Antibody variants against a MerR-type HTH protein

The target was an HTH merR-type domain-containing protein from Bacillales: MESKVMSIGVVCELTGLTERQIRYYEERKLIFPERTKGGNRRYSFEDVKIIQEIHQKMQEGFNTFELKELNKTKKQRCTPIFR

The starting antibody Fv, with its heavy chain (HC) and light chain (LC) each numbered sequentially: VH: QVQLVQSGAEVKKPGASVKVSCKASGYDFDDGWIHWVRQAPGQGLEWMGRINPIFNIIKYAPRLQDRVTMTRDTSTSTVYMELSSLRSEDTAVYYCARLYDEDNVYWGQGTTVTVSS VL: DVVMTQSPLSLPVTLGQPASISCKSSQSLLTSDGISSLNWFQQRPGQSPRRLIYWTSNRVSGVPDRFSGSGSGTDFTLKISRVEAEDVGVYYCMQSGVDSDTFGQGTRLEIK

Co-folded model of the target and the binder:
């Protein structure tokens, strides 16, 4: 697992999403950032890839429920899309 | 209780515009797509477009894309559909519909728009 | 535009008997994830439509298990194993695509 060192601000720059949108994906349990002792979120480059893939699916018309359902289907193949 | 409440009926002349609102009541805005669907008298359902109000991602039916605009106001949990250059064939009941959390499917009560000279 | 064609357009059925509705698309509905984004809706008389099935075969929570969906690619079917009086209404398929969605013409189910 890649080290989670990027701040949410850096992730916003890399993905083009707002902080609200990124935090929403965490709230919906599609991504799982680590927290510093001060409570600040930290992300890896793998997290950025996952966020970009989630956003692409949103552009295709998926909602977060459907993304979770798609992940359950991928678990049958032992290769989940999202954690 | 959760519901979508639409604005009231409208009577318009050809060439005018109409703006229909759809307010979510009983909960905060979810990430569910809000679809706009219309039904002309005695006809089937016609999809007009969809908006994701959290991400402001919008898709329009190709037949209508030059005349339809969808917007949202997250502070009031409201989405809007505006149809311009109205024609008599745009006479229909206009519905908004929300999909969220697997089994949460809510349709608005419908807004009758009548276009007559 | 993806065209969705339903058959039959009118379906009289005896109570307790099965019903089957066909929906064909002009293009494959298969997504890159192997999912065919085909929905089924029911519109009871005087009511707004409700969603029965998503992703070809997944029942929406609260939808009775006598409703089932199947198919792939361009050919899709909604089945009702035993029609009840409450099933009267118009049934629509709808494709959900990247660029747009499209309804079929509707199938009117009536008790004969």
């Amino acid at each position: 697992m890649e080290s989670k060192v990027m701040s949410i601000g850096v992730v916003c720059e890399l993905t083009g999403l707002t902080e609200r949108q990124i935090r929403y994906y965490e709230e919906r349990k599609l991504i799982f950032p680590e927290r510093t002792k001060g409570g600040n979120r930290r992300y890896s480059f793998e997290d950025v890839k996952i966020i970009q893939e989630i956003h692409q699916k949103m552009q295709e018309g998926f909602n977060t429920f459907e993304l979770k359902e798609l992940n359950k289907t991928k678990k049958q193949r032992c290769t989940p899309i999202f954690r | 209780q959760v519901q979508l409440v639409q604005s009231g009926a409208e009577v318009k002349k050809p060439g005018a515009s109409v703006k229909v609102s759809c307010k979510a009541s009983g909960y905060d805005f979810d990430d569910g797509w809000i679809h706009w669907v219309r039904q002309a008298p005695g006809q089937g359902l016609e999809w007009m477009g969809r908006i994701n109000p959290i991400f402001n991602i919008i898709k329009y039916a190709p037949r209508l894309q030059d005349r339809v605009t969808m917007t949202r106001d997250t502070s009031t949990s409201t989405v809007y559909m505006e149809l311009s250059s109205l024609r008599s064939e745009d006479t229909a009941v206009y519905y908004c519909a929300r999909l969220y959390d697997e089994d949460n499917v809510y349709w608005g009560q419908g807004t009758t728009v009548t276009v007559s000279s | 535009d993806v065209v969705m064609t339903q058959s039959p357009l009118s379906l009289p059925v005896t109570l307790g008997q099965p019903a089957s509705i066909s929906c064909k698309s002009s293009q494959s509905l298969l997504t890159s994830d192997g999912i065919s984004s085909l929905n089924w809706f029911q519109q009871r008389p005087g009511q707004s439509p409700r969603r029965l099935i998503y992703w070809t075969s997944n029942r929406v929570s609260g939808v009775p298990d006598r409703f089932s969906g199947s198919g792939s690619g361009t050919d899709f079917t909604l089945k009702i194993s035993r029609v009840e009086a409450e099933d009267v209404g118009v049934y629509y398929c709808m494709q959900s695509g990247v660029d747009s969605d499209t309804f079929g013409q509707g199938t009117r189910l009536e008790i004969k």

All structures and outcomes described here are computed predictions, and none was measured in an experiment.

1. The swap HC Y100G, in CDR-H3, was predicted to be strongly beneficial relative to the starting design. The tyrosine had rested against target R28 and hydrogen-bonded to it, whereas glycine only grazed target N63. With the ring gone, HC D31 formed a salt bridge with target R28, giving up backbone-mediated hydrogen bonds with target Y24 and T64, and the HC I54 backbone gained a hydrogen bond to target Q21. The bulky ring may have kept the arginine from a better, charged partner. This candidate became the reference, the design on which later swaps were made and judged until another outranked it.

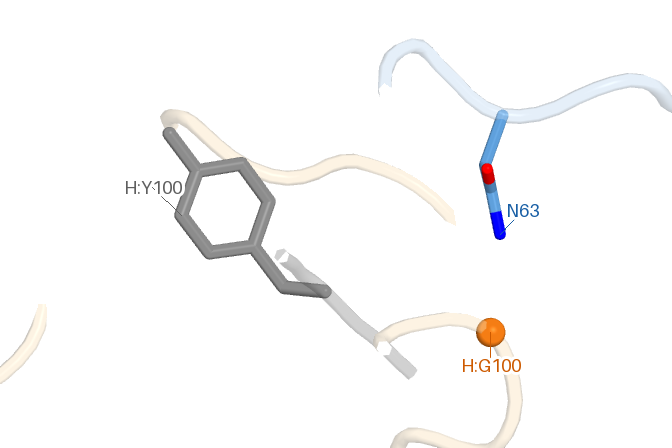
HC Y100G near target N63, with the old binder laid onto the new pose, the old side chain in gray, the new residue in orange and the target in blue. Dashes in these pictures mark polar contacts in a single prediction; the text goes by what most predictions agree on, which may be fewer bonds.

2. LC W55D, in CDR-L2, ranked far worse than the reference. The tryptophan had hydrogen-bonded to target E66 and lain across the helical residues E66, E69 and L70. The candidate could not be placed reliably on the target, so its contacts are unknown. Plausibly, aspartate both removed a broad packing surface and brought a negative charge toward the target's glutamates. The tryptophan was kept.

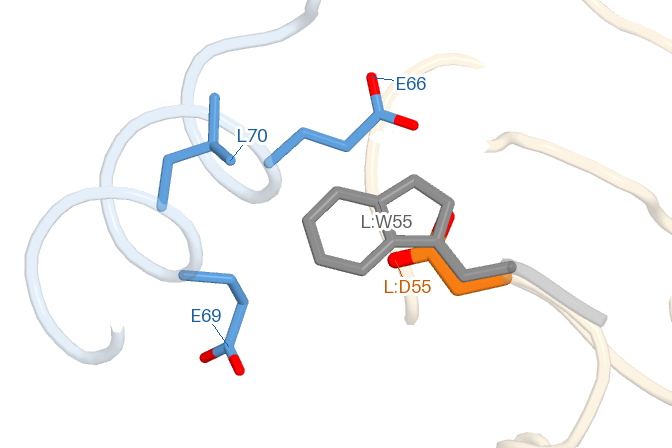
LC W55D, with the variant laid onto the earlier design's pose beside target E66, E69 and L70.

3. The framework swap LC Y54F was expected to reduce affinity sharply. Tyrosine had leaned on target F65, but phenylalanine made no lasting contact. Elsewhere, HC D101 reached target F65, the HC D31 backbone bonded to target Y24, and HC W33 lost contact with target M58. The hydroxyl may have helped position the ring, although it had no hydrogen bond to the target, and the contacts do not fully explain so large an effect. The reference stood.

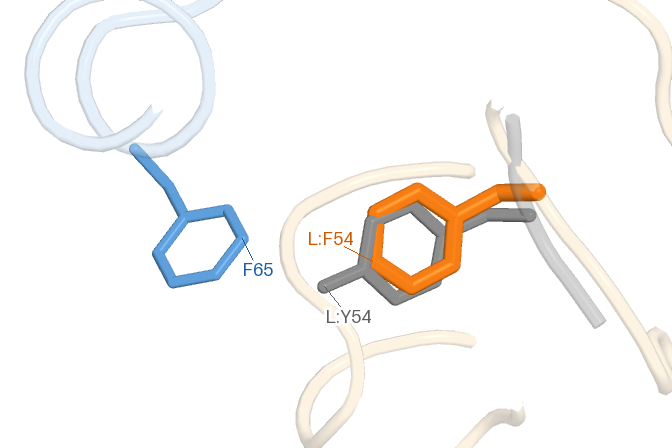
LC Y54F beside target F65.

4. In CDR-H1, HC W33F was predicted to be strongly deleterious. Tryptophan had covered target M58, G61 and N63 and hydrogen-bonded to the backbone of target G61 and F62. Phenylalanine retained only the packing against G61. HC D31 gained contacts with target Y24 and T64, while HC I54 and HC F55 lost some of theirs. An exposed loop backbone offers carbonyls to a donor such as the indole NH, and the smaller phenyl ring, which has no such donor, probably could not hold this loop. The swap was dropped.

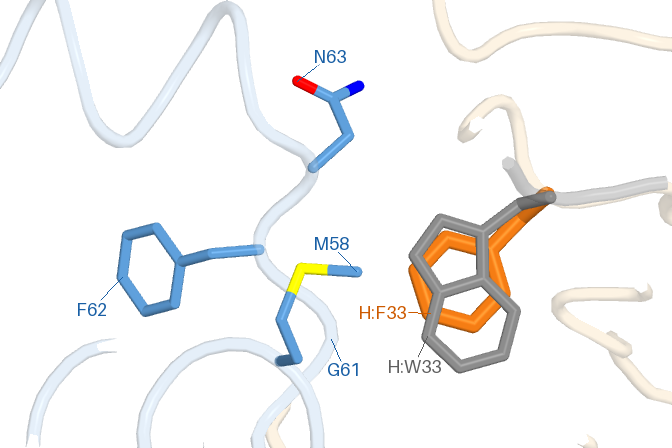
HC W33F with target M58, G61, F62 and N63.

5. HC D31S, also in CDR-H1, was predicted to be neutral. The aspartate's salt bridge with target R28 disappeared, and the serine bonded to target Y24 through its backbone. Meanwhile HC D101 took up a salt bridge with the same arginine. This suggests that target R28 could be served by either of two acidic binder residues, masking the loss of one. The reference kept its aspartate.

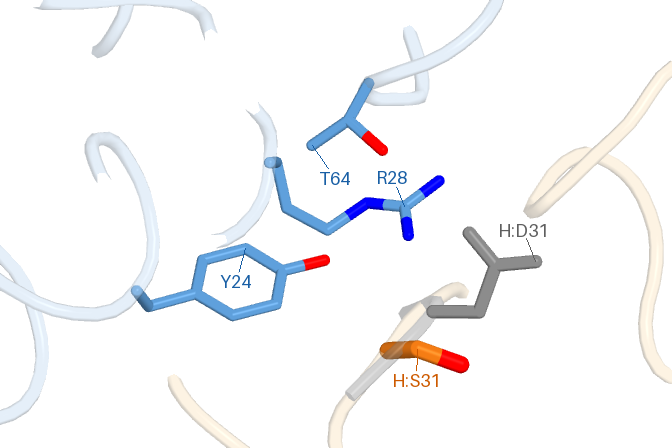
HC D31S with target Y24, R28 and T64.

6. The CDR-L1 swap LC D33S was expected to hurt considerably. Aspartate had formed a salt bridge with target K57 and touched target L70, despite lying near the like-charged target E60. Serine held on to nothing, and a new contact between HC D101 and target F65 did not make up the difference. The pairing with the lysine apparently outweighed any repulsion from the glutamate, and unlike in the previous candidate, no other acid stepped in. The aspartate stayed.

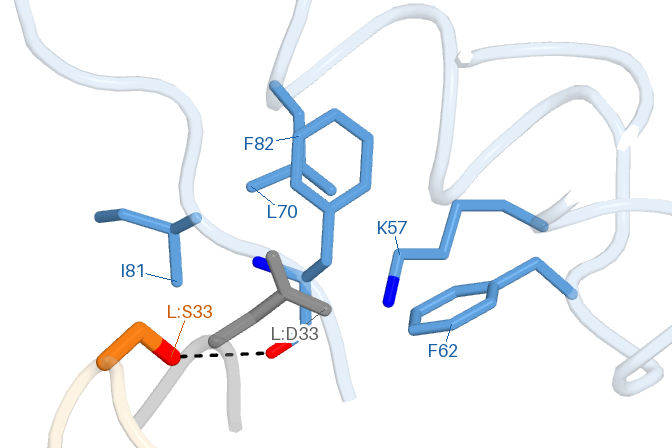
LC D33S with target K57, F62, L70, I81 and F82.

7. LC S37R, in the same loop, was expected to enhance affinity. Serine had made no consistent contact with the target. Arginine hydrogen-bonded to the backbone of target G61, lay against target F62 and formed a salt bridge with target E66. Its length probably let it cross a gap that serine could not, delivering a positive charge to an acidic part of the surface with no contacts lost elsewhere. This candidate became the reference, now carrying HC Y100G and LC S37R.

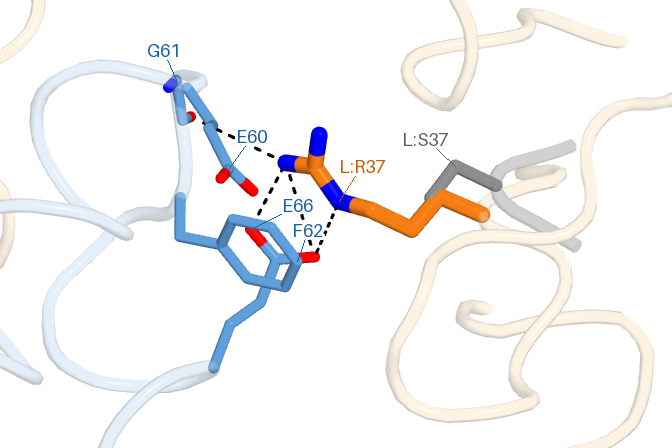
LC S37R with target E60, G61, F62 and E66.

8. Back in CDR-H3, HC G100S ranked about level with the reference. Glycine had brushed target N63, and serine made similarly faint contact with target F65. Farther away, HC D28 gained a salt bridge with target R20. Since glycine and serine did equally well where tyrosine had done much worse, small size seems to have mattered more than the special flexibility of glycine. Glycine was retained.

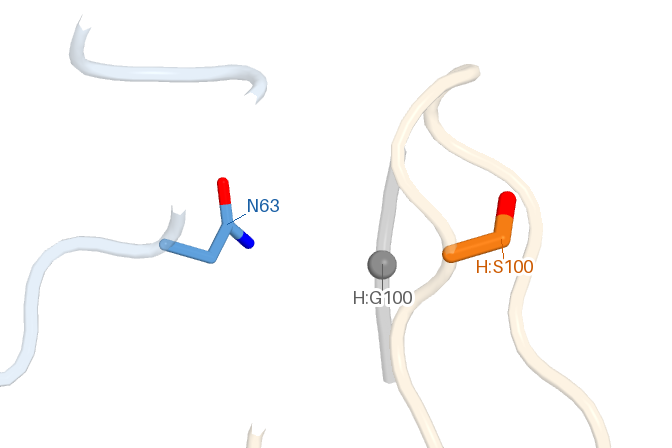
HC G100S near target N63.

9. HC E102F, further along CDR-H3, was expected neither to help nor to hurt. Glutamate had rested on target F65, and phenylalanine touched both that residue and target E66. An aromatic ring beside another can look attractive, but the wider contact brought no predicted gain, so this position appeared to tolerate quite different chemistry. The swap was not carried forward.

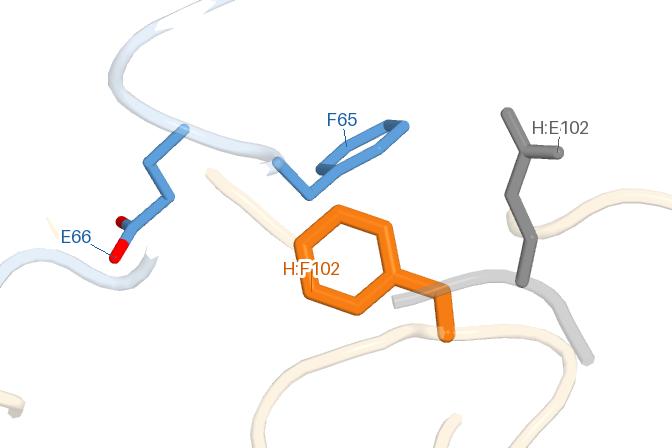
HC E102F with target F65 and E66.

10. In CDR-H2, HC F55Y was predicted to be deleterious. Phenylalanine had nestled among target Q21, Y24, Y25, H55 and M58. Tyrosine added a hydrogen bond to target Y25 but lost contact with Y24. In addition, HC W33 and HC I57 both came away from target M58, and the HC I54 backbone lost its bond to target Q21, although LC I35 gained contact with target F62. Making room for the hydroxyl probably disturbed the surrounding fit by more than the new bond repaid. Phenylalanine remained.

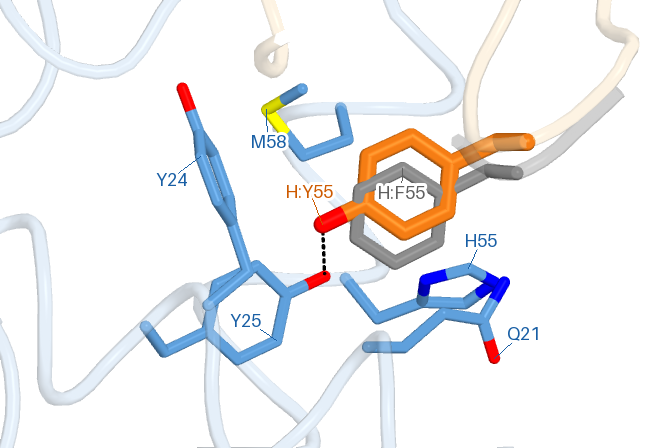
HC F55Y among target Q21, Y24, Y25, H55 and M58.

11. The candidate with HC N52D, also in CDR-H2, ranked worse than the reference. Both asparagine and aspartate only skimmed target M58. Elsewhere, HC W33 lost its packing against that methionine, HC D103 replaced HC E102 against target F65, and HC D101 formed a salt bridge with target K68. A charge beside a nonpolar side chain may have been unfavorable, but the direct contacts do not settle the cause. The swap was discarded.

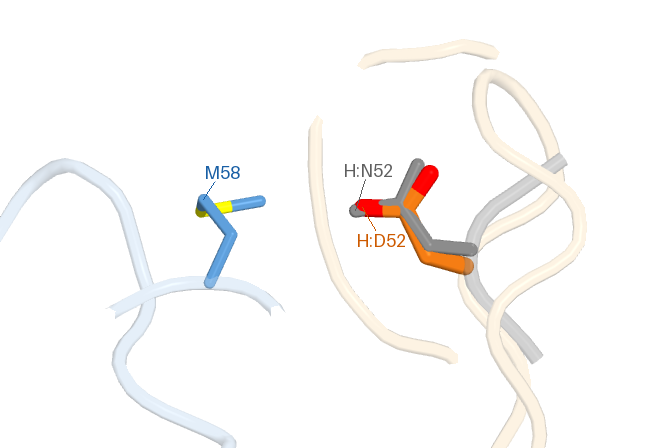
HC N52D beside target M58.

12. HC R50H, at the start of CDR-H2, was predicted to be neutral. Arginine had made glancing contact with target E60 and G61, and histidine kept only a light touch on G61. The arginine had formed no salt bridge with the glutamate, which may be why its charge was dispensable: opposite charges can be neighbors without pairing. The reference was unchanged.

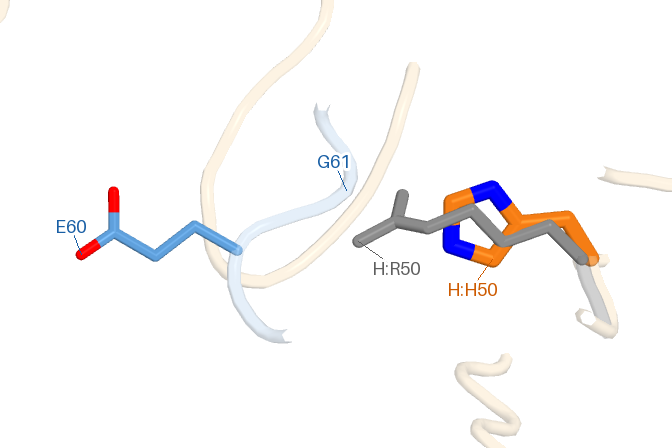
HC R50H with target E60 and G61.

13. Another CDR-H2 swap, HC I57H, was expected to leave affinity about the same. Isoleucine had sat against target M58 and Q59, while histidine touched Q59 alone. In CDR-H3, HC D101 gained a hydrogen bond to target T64 and a salt bridge with target K68, and HC D103 took over target F65 from HC E102. Either the lost methionine contact mattered little or these gains offset it. Isoleucine was kept.

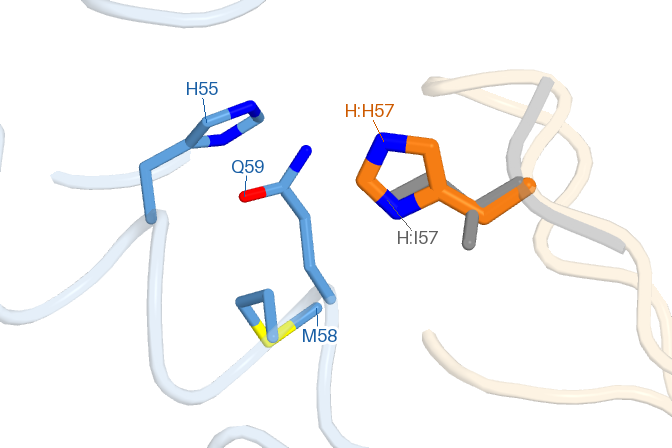
HC I57H with target H55, M58 and Q59.

14. LC S32V, in CDR-L1, ranked much the same as the reference. Serine had hydrogen-bonded to target K57, which valine, lacking a hydroxyl, scarcely reached. The neighboring LC D33 still supplied a salt bridge to that lysine, so the serine's bond was probably secondary. The swap was not adopted.

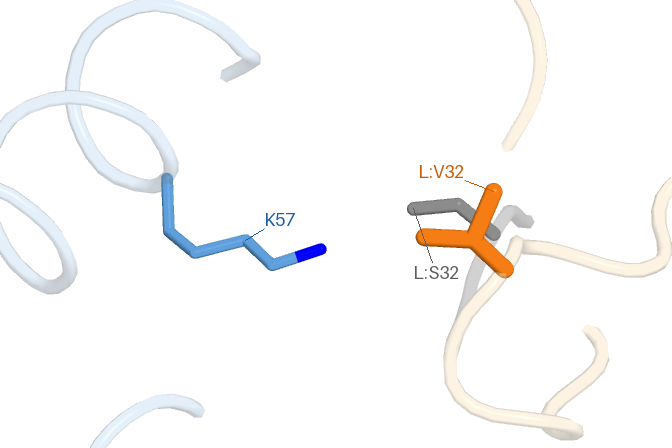
LC S32V beside target K57.

15. LC R37I, in CDR-L1, was expected to reduce affinity greatly. Arginine's hydrogen bond to the target G61 backbone, its packing against target F62 and its salt bridge with target E66 all vanished, and isoleucine found no stable partner. HC E102 also lost contact with target F65. The shorter, branched, uncharged side chain seemed unable to span the gap, much like the original serine. Arginine stayed in the reference.

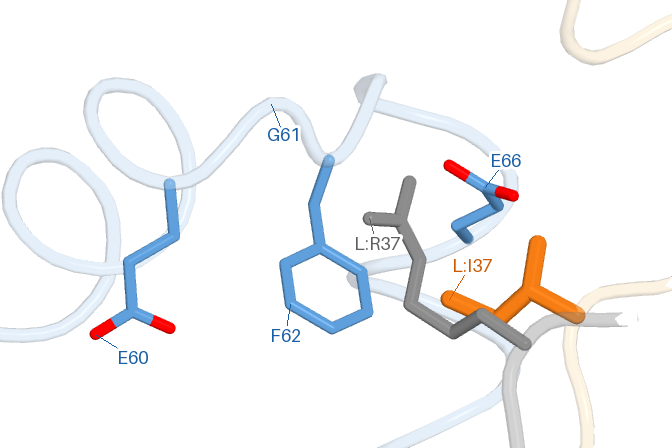
LC R37I with target E60, G61, F62 and E66.

16. At the same position, LC R37K was predicted to be neutral. Lysine preserved the contact with target F62 and the salt bridge with target E66, but not the hydrogen bond to the target G61 backbone. That bond therefore appeared dispensable so long as a long, positively charged side chain remained. With no gain predicted, the reference kept arginine.

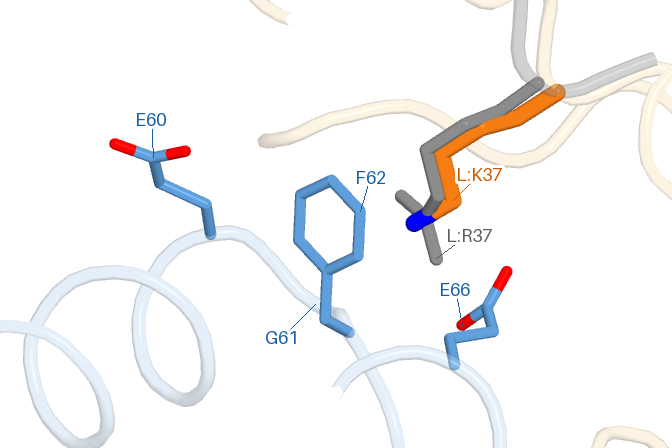
LC R37K with target E60, G61, F62 and E66.

17. The candidate carrying LC R37L ranked far worse than the reference. Leucine still lay against target F62 but had neither the bond to the target G61 backbone nor the salt bridge with target E66. Lysine had also lacked the backbone bond and had paid no evident price, so the comparison points to the charge pair as the main contribution of this position. Arginine was again retained.

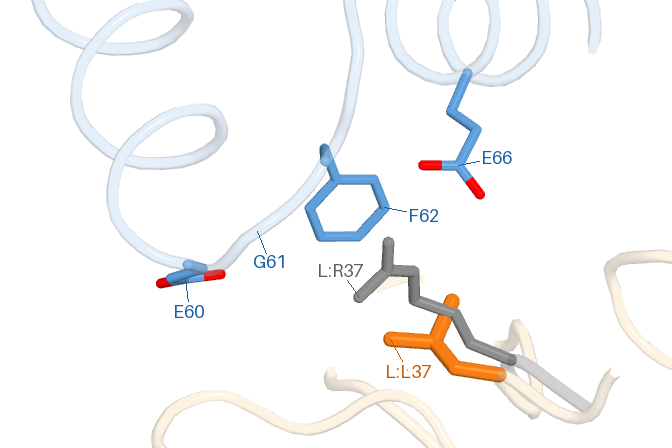
LC R37L with target E60, G61, F62 and E66.

18. In CDR-H2, HC I54L was predicted to be beneficial. Isoleucine had touched target Y24 and hydrogen-bonded through its backbone to target Q21. Leucine kept both interactions and extended its packing to target R20 and Q21. Nearby, HC D28 gained a salt bridge with target R20, and HC D31 settled against target Y24. The two side chains are the same size, but leucine branches farther from the backbone, which may have suited the face of this helix better. This candidate became the reference.

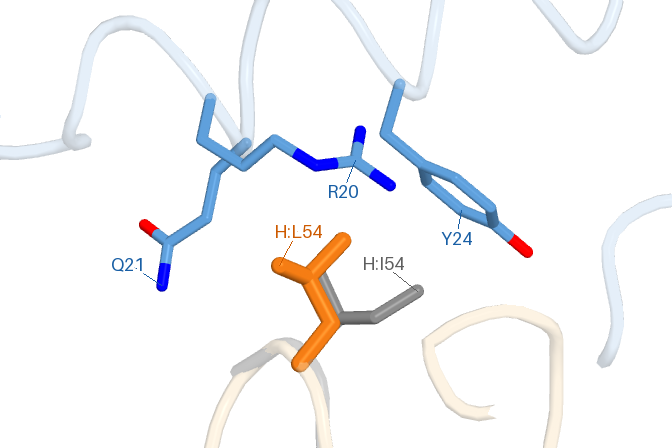
HC I54L with target R20, Q21 and Y24.

The best design overall combined HC Y100G, LC S37R and HC I54L, ranked far better than the start and had a confidently predicted interface: VH: QVQLVQSGAEVKKPGASVKVSCKASGYDFDDGWIHWVRQAPGQGLEWMGRINPLFNIIKYAPRLQDRVTMTRDTSTSTVYMELSSLRSEDTAVYYCARLGDEDNVYWGQGTTVTVSS VL: DVVMTQSPLSLPVTLGQPASISCKSSQSLLTSDGISRLNWFQQRPGQSPRRLIYWTSNRVSGVPDRFSGSGSGTDFTLKISRVEAEDVGVYYCMQSGVDSDTFGQGTRLEIK

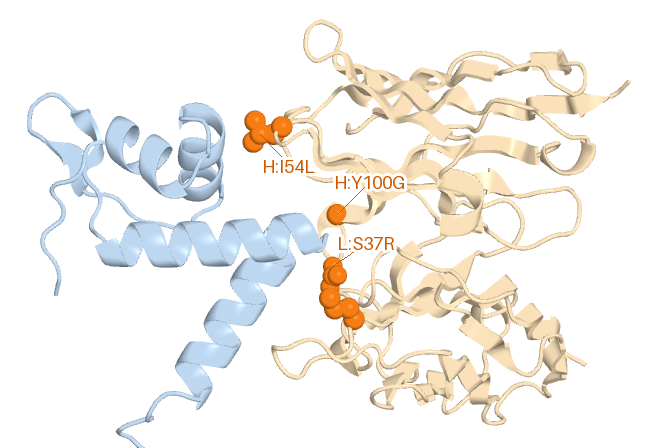
The whole final complex, with the target in pale blue, the binder in pale orange and the side chains that differ from the start as orange spheres.

Taken together, the predictions favor a binder that holds the target's G61 to N63 loop and the helices on either side with aromatic rings and well-placed charges. The preferred rings are HC W33, which donates a hydrogen bond to the loop backbone, LC Y54 against target F65, and LC W55 across target E66, E69 and L70. The preferred charges are an acid at LC 33 for target K57 and a long basic side chain, arginine or lysine, at LC 37 for target E66.

Along the target helix bearing R20 to R28, the predictions favor leucine at HC 54 and phenylalanine at HC 55, with acidic binder residues within reach of the target's arginines. They also favor a small residue, glycine or serine, at HC 100. HC positions 31, 50, 57 and 102 and LC position 32 each tolerated the one alternative tried.

The predictions argue against tyrosine at HC 100, a short or nonpolar side chain at LC 37, serine in place of the acid at LC 33, and aspartate at LC 55 or HC 52. They also discourage treating aromatic residues as interchangeable, since HC W33F, LC Y54F and HC F55Y all looked conservative and all were expected to reduce affinity.